# Designing a Minibinder for PotA

The target is PotA from Bacillota, the ATP-binding protein of a spermidine/putrescine importer; the sequence may cover just one domain.

Target sequence: MTYITEPKNAFVAKFIGESNIVNGIMLEDFVVEFAGGTFKCVDRGFNKMEEVDVVIRPEDLEIAPLEESLLKGTVTSVTFKGVHYEMMVKDGNIDWMVHSTIMKPIGTEIGMNVLPDNIHIMKKVIKK

Starting binder, a two-helix design of 63 residues: DDFFSEELAEKLNEMADDVSEYISENEDYMSDDELDRLIVLKWALFILKMYVRRKVREMREAQ

Backbone model:
Amino acid sequence: MTYITEPKNAFVAKFIGESNIVNGIMLEDFVVEFAGGTFKCVDRGFNKMEEVDVVIRPEDLEIAPLEESLLKGTVTSVTFKGVHYEMMVKDGNIDWMVHSTIMKPIGTEIGMNVLPDNIHIMKKVIKK
Amino acid sequence: DDFFSEELAEKLNEMADDVSEYISENEDYMSDDELDRLIVLKWALFILKMYVRRKVREMREAQ
């Protein structure tokens, strides 16, 4: 059983709420499968096929053309947050949060890329 | 300053993993408050590791 809680600490809870957290599988060191794709990352020390939490900050999703992108989705909301836009981007069962100085209109299909250094792998807490 | 290094990021990651293992091995003996504090500690270490990795990458790209 995998365990994720919302901690009571306000800073940590806010950080979690502003992060994209999706299930992933470590195929081998430096290679993680999530969101229907296979991605390079910079983490190692997992068992083969170990289930993990993949953590991606919304500011690290780079808007890109669909044909040059490993991730995609349709913009479902745009909110101005003072220094950036916050867009929600839907791809099937996944809702991506993107923070960018560039906005795209609601209904636009966009591509998104993330550098391997910005794909963060967290071991799950295994509950008996 | 070269305080930010891949070695520091790796150490922080090891500490976060150690917290996860400790929780997995001992959760039956923990109060809810103890568990919450350890979850906060795990995330704090993980967040700091993320920050250090970003700084190391920025320094590498500046060279």

The target site combines helical residues V12, F15 and I16 with strand residues V55 and H120 to M122, bordered by loops carrying charged side chains. All structures and outcomes here are computed predictions, with no affinity measurements behind them.

## Mutant 1

Problem: How does the starting binder respond to E27→Y in helix 1, with V40→T and K49→Y in helix 2?

Solution: Predicted binding is improved, and this becomes the working design. Binder Y49 hydrogen-bonds to target D43, which lysine only grazed. T40 still touches target N9, while Y27 loses steady contact with target K127. The new hydrogen bond may help, but no mutation is tested alone.

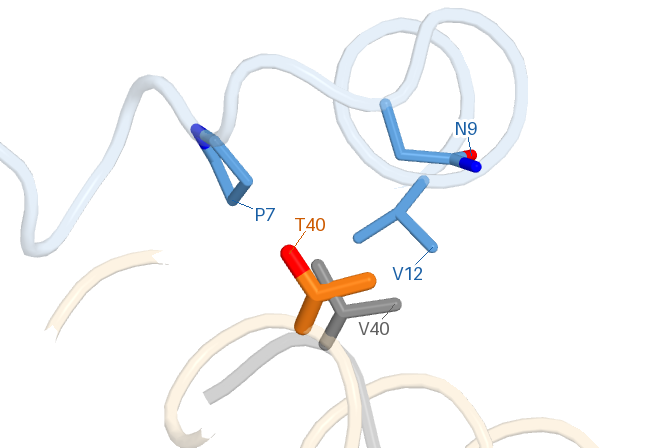
V40→T near target P7, N9 and V12, with the old side chain gray, the new one orange and target residues blue. Each close-up shows one of several predicted models, with close polar atoms joined by dashes; the description keeps to bonds found in a majority of the models.

## Mutant 2

Problem: What follows from M50→I, R54→Q and R57→E in helix 2?

Solution: The mutant is predicted to bind far worse. Previously, binder M50 lay against target F15, V55, R57 and H120, while binder R54 and R57 engaged target D60 and N118. Removing positive charge near target acids may hurt, but the new complex is too uncertain to interpret.

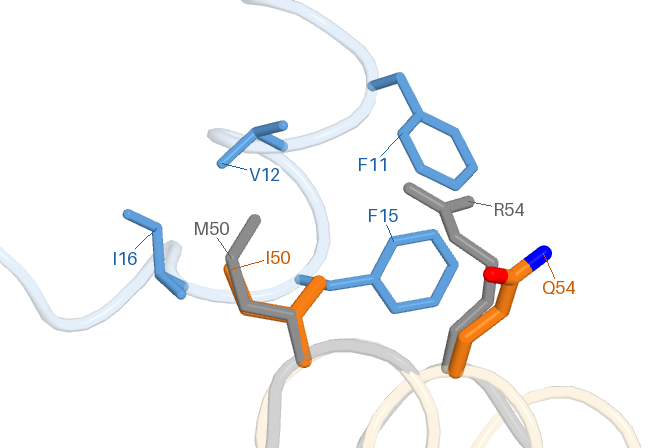
M50→I and R54→Q near target F11, V12, F15 and I16, with the old binder overlaid on the new pose.

## Mutant 3

Problem: Does adding a hydroxyl through F46→Y, midway along helix 2, help?

Solution: Predicted binding is reduced. Tyrosine keeps the contacts with target V55, H120, I121 and M122, and adds a hydrogen bond to the I121 backbone. Taking the hydroxyl out of water may cost more than that bond repays.

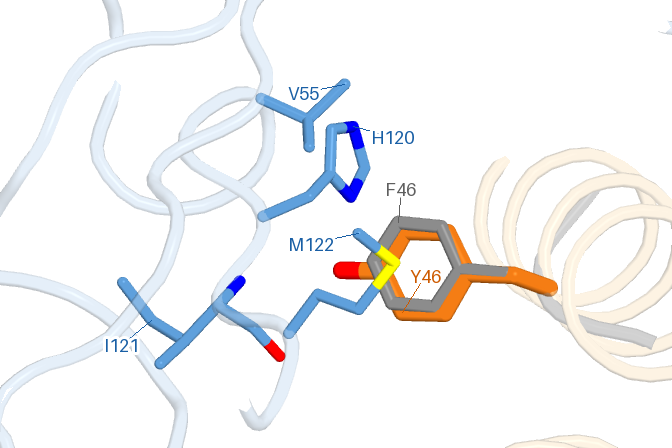
F46→Y among target V55, H120, I121 and M122.

## Mutant 4

Problem: What does M50→N in helix 2 do by itself?

Solution: It brings a large predicted loss. Asparagine hydrogen-bonds to target H120 but gives up methionine's contacts with target F15, V55 and R57. A short, polar side chain seems unable to cover this largely nonpolar patch.

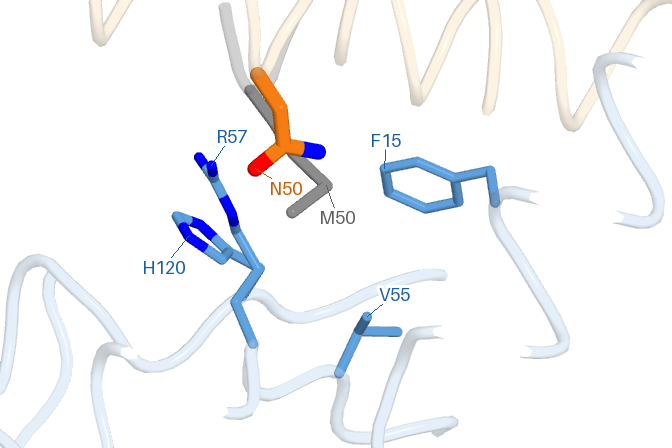
M50→N beside target F15, V55, R57 and H120.

## Mutant 5

Problem: How does the binder fare with F46→I, which keeps the position hydrophobic?

Solution: It is expected to be a much weaker binder. Isoleucine touches target M122 but no longer reaches V55, H120 or I121. Hydrophobicity alone appears insufficient without the ring's reach and flat shape.

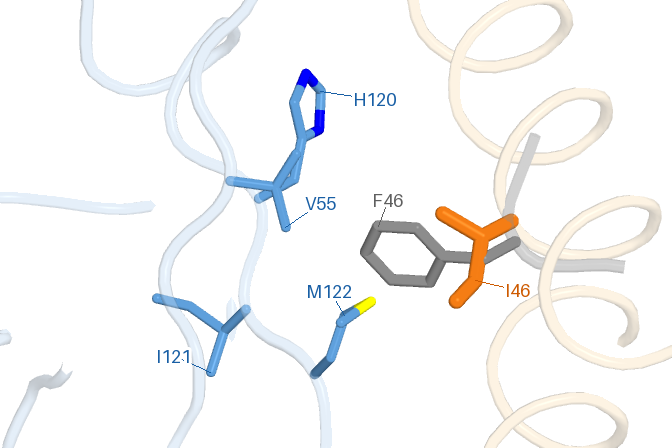
F46→I with target V55, H120, I121 and M122.

## Mutant 6

Problem: What happens when N13→Q lengthens an amide side chain in helix 1?

Solution: The mutant is predicted to bind more tightly and becomes the working design. Asparagine scarcely reached target D43 and I121, whereas glutamine hydrogen-bonds to D43 and the I121 backbone. The extra methylene probably brings the amide within range.

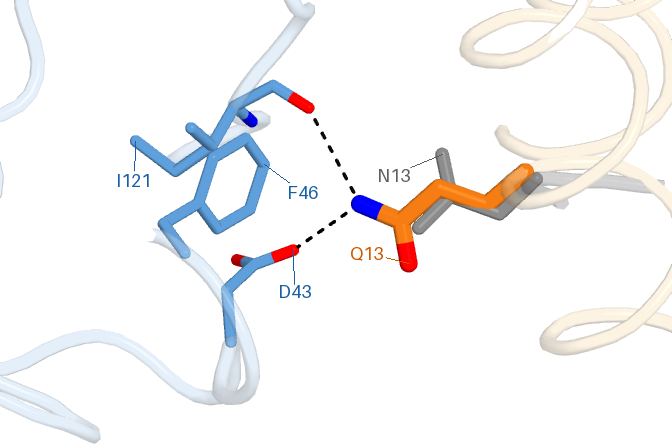
N13→Q near target D43, F46 and I121.

## Mutant 7

Problem: What comes of S24→V in helix 1, with W43→Y and F46→M in helix 2?

Solution: Predicted binding is sharply reduced. Binder V24 cannot make serine's hydrogen bond to the target I126 backbone. Y43 keeps target V12 and I16 but loses F15, I21 and M122, and M46 retains only target M122. A less filled hydrophobic core is a plausible cause, though the effects cannot be separated.

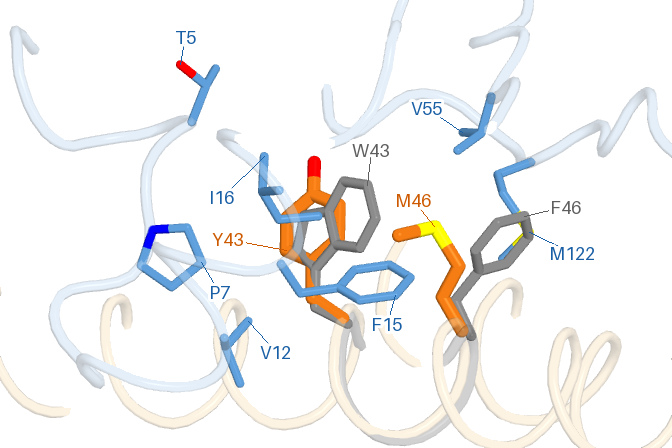
W43→Y and F46→M near target V12, F15, I16, V55 and M122.

## Mutant 8

Problem: How do S24→L in helix 1 and I39→R and I47→Q in helix 2 affect the working design?

Solution: The predicted loss is large, and the binder cannot be placed reliably. Its isoleucines had rested against target P7, F11 and F15, and its serine had bonded to the target I126 backbone. Polar replacements may suit those nonpolar rings poorly.

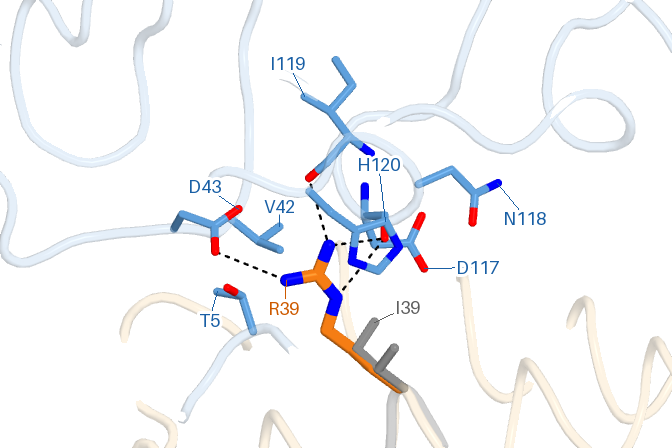
I39→R near target V42, D43, D117 and H120, with the old binder overlaid on the new pose.

## Mutant 9

Problem: Is a positive charge from Q13→K in helix 1 useful?

Solution: The mutant is predicted to bind more weakly. Lysine replaces the hydrogen bond to target D43 with a salt bridge and still bonds to the I121 backbone. These contacts do not explain the loss, though partly burying a charge may be costly.

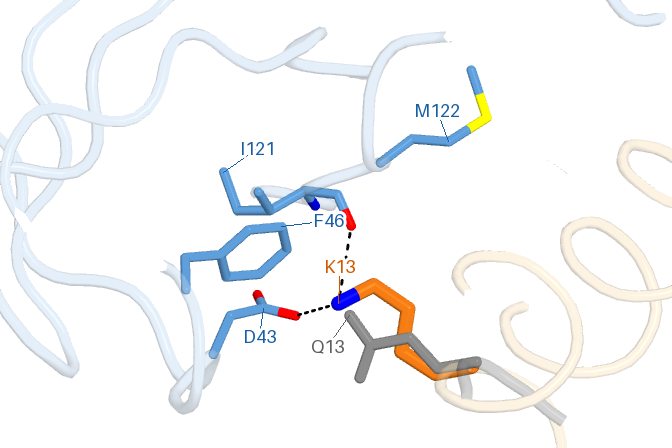
Q13→K beside target D43, F46, I121 and M122.

## Mutant 10

Problem: What results from S24→M in helix 1, with I39→F and F46→H in helix 2?

Solution: This is expected to be a weaker binder. M24 exchanges a hydrogen bond for broader contact with the target's terminal loop, and F39 shifts from target P7 to Y3, T5 and V125. Binder H46 keeps only target M122. Added contact at the edge apparently cannot offset what is lost.

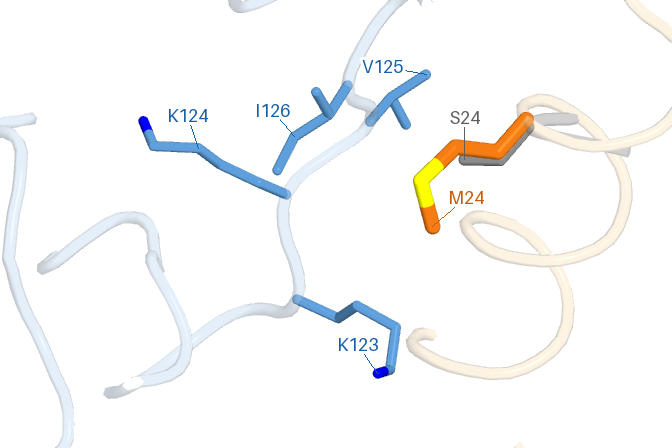
S24→M along target K123, K124, V125 and I126.

## Mutant 11

Problem: Does removing a charge through D17→N in helix 1 matter?

Solution: Predicted binding is essentially unchanged, and the working design keeps D17. Both side chains lie against target K123 and hydrogen-bond to its backbone, suggesting that the charge contributes little.

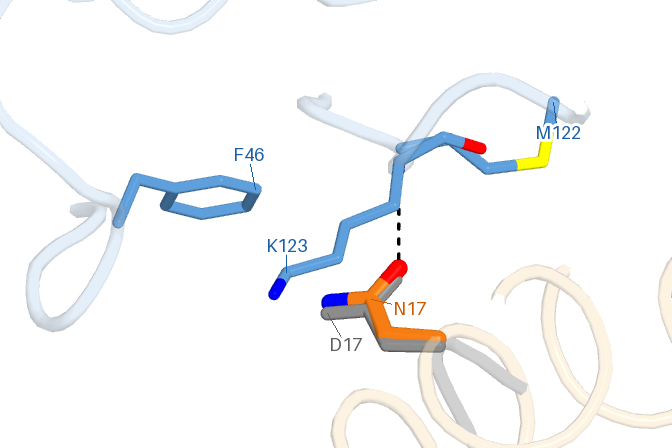
D17→N near target F46, M122 and K123.

## Mutant 12

Problem: What is the effect of Y27→P late in helix 1, with L35→H and I39→V early in helix 2?

Solution: The mutant is predicted to bind worse. In the current working design, these positions touch target K127, I4 and P7 respectively, and none of the replacements holds a lasting contact. Proline may also disturb the helix.

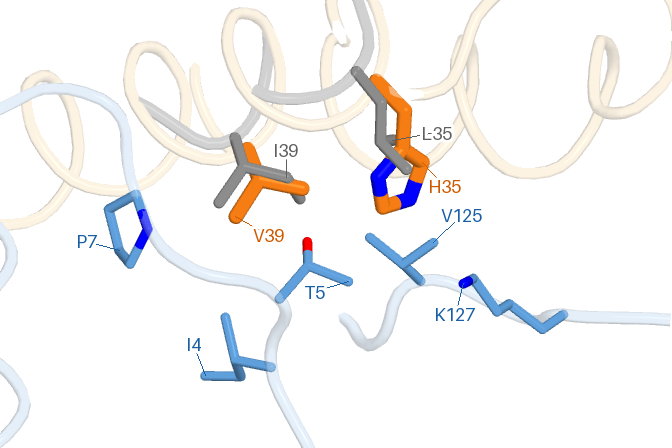
I39→V and L35→H near target I4, T5 and P7.

## Mutant 13

Problem: How do D17→Y, S24→L and Y27→V, all in helix 1, perform together?

Solution: They give a predicted loss. Binder Y17 reaches target F46 and bonds to the I121 backbone, while V27 moves from target K127 to Y3. However, binder positions 13, 17, 20 and 24 lose their earlier hydrogen bonds to the target backbone, which probably help align this helix.

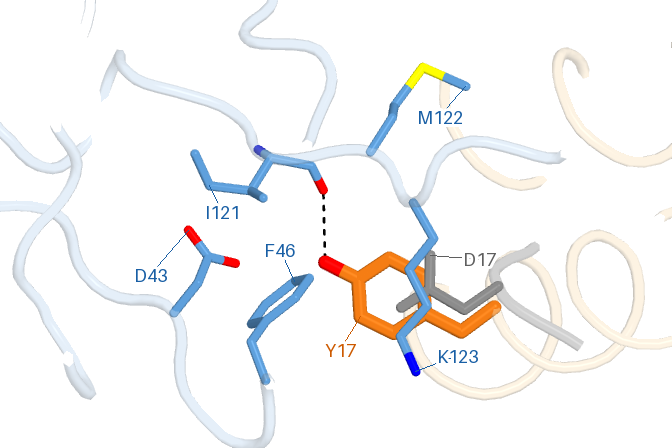
D17→Y among target D43, F46, I121 and K123.

## Mutant 14

Problem: What does a larger ring, through F46→W, do in helix 2?

Solution: The mutant is predicted to bind far more weakly. Tryptophan touches the same target residues as phenylalanine, but neighboring binder M50 loses target V55. Crowding is possible, although the contacts alone do not explain so large a drop.

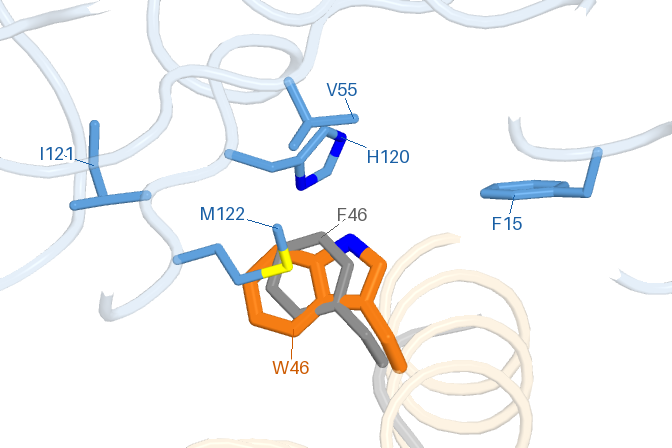
F46→W with target F15, V55, H120, I121 and M122.

## Mutant 15

Problem: What happens with F46→K, R53→Y and R57→A in helix 2?

Solution: Predicted binding is greatly reduced. Binder K46 bonds to the target I121 backbone but abandons V55 and H120. Y53 still hydrogen-bonds to target D117, whereas A57 loses target D117 and N118. A charge in the core is a likely contributor, but is not tested separately.

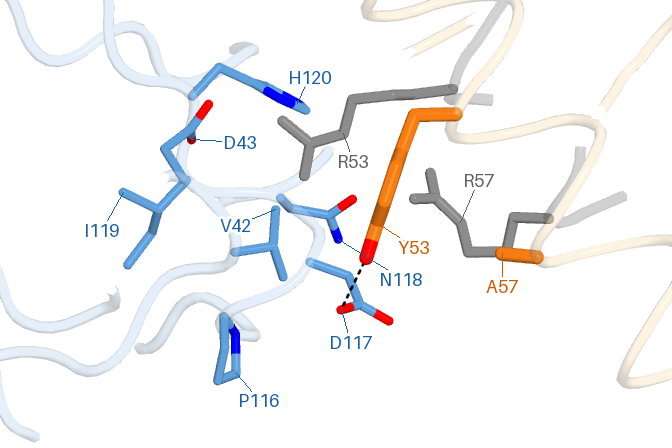
R53→Y and R57→A near target V42, D117, N118 and H120.

## Mutant 16

Problem: How do the conservative mutations D17→N in helix 1 and L35→I and I47→L in helix 2 fare?

Solution: The mutant is predicted to bind worse. Binder I35 loses target I4, and L47 keeps target F15 but loses F11. Since D17→N retains its contacts and is neutral alone, altered branching at position 35, 47 or both is the likelier cause.

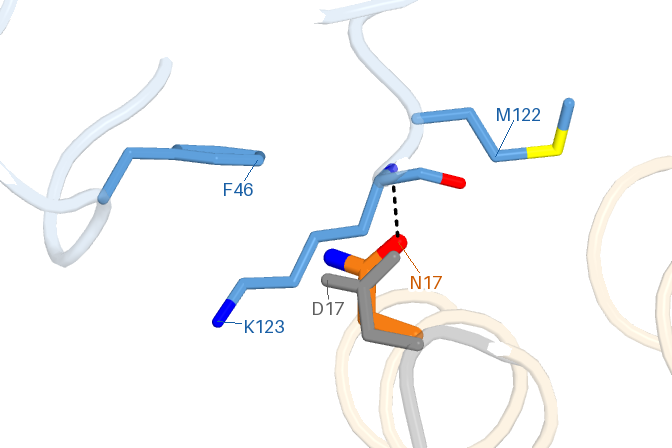
D17→N beside target F46, M122 and K123.

## Mutant 17

Problem: What follows from Y49→N, M50→K and R53→S in helix 2?

Solution: A much weaker binder is expected, and no dependable complex emerges. The original residues bonded to target D43 and D117 and covered the patch around F15 and V55. As with M50→N, polarity at position 50 may be harmful, though the other mutations could contribute.

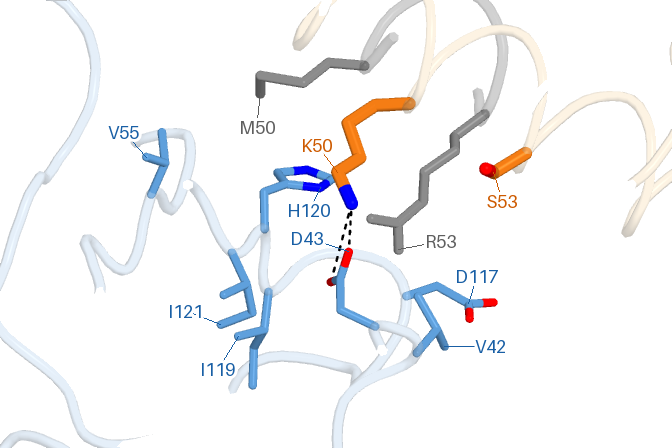
M50→K and R53→S near target D43, V55, D117 and H120.

## The final design

The best design by predicted binding is mutant 6, which carries N13→Q, E27→Y, V40→T and K49→Y.

Final sequence: DDFFSEELAEKLQEMADDVSEYISENYDYMSDDELDRLITLKWALFILYMYVRRKVREMREAQ

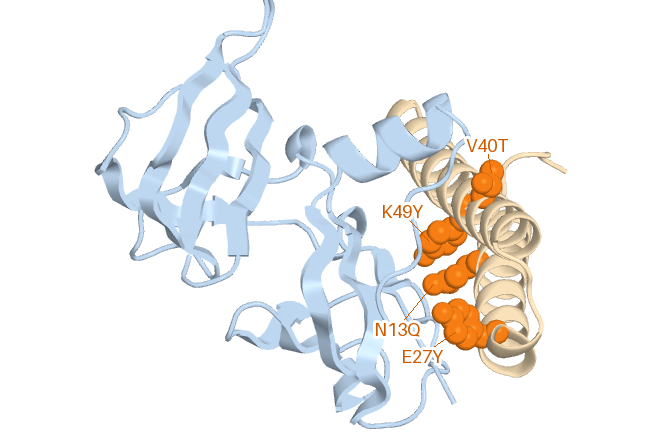
The final complex, with the target pale blue, the binder pale orange and side chains that differ from the start as orange spheres.

## What PotA wants from a binder

The predictions favor a hydrophobic core of binder W43, F46, I47 and M50 against the target surface around F15, V55 and H120 to M122. Single mutations give the clearest evidence: position 46 prefers phenylalanine over tyrosine, isoleucine or tryptophan, and position 50 prefers methionine over asparagine.

Around that core, they favor hydrogen bonds. Binder position 13 does best with glutamine's long, neutral amide, reaching target D43 and I121, while position 17 accepts aspartate or asparagine. Support for binder S24 and Y49 as hydrogen-bond partners, nonpolar L35 and I39, and arginines at 53, 54 and 57 comes only from combined mutations.

The predictions argue against resizing the core, putting polar groups into it, or trading helix 1's hydrogen bonds to the target backbone for hydrophobic bulk.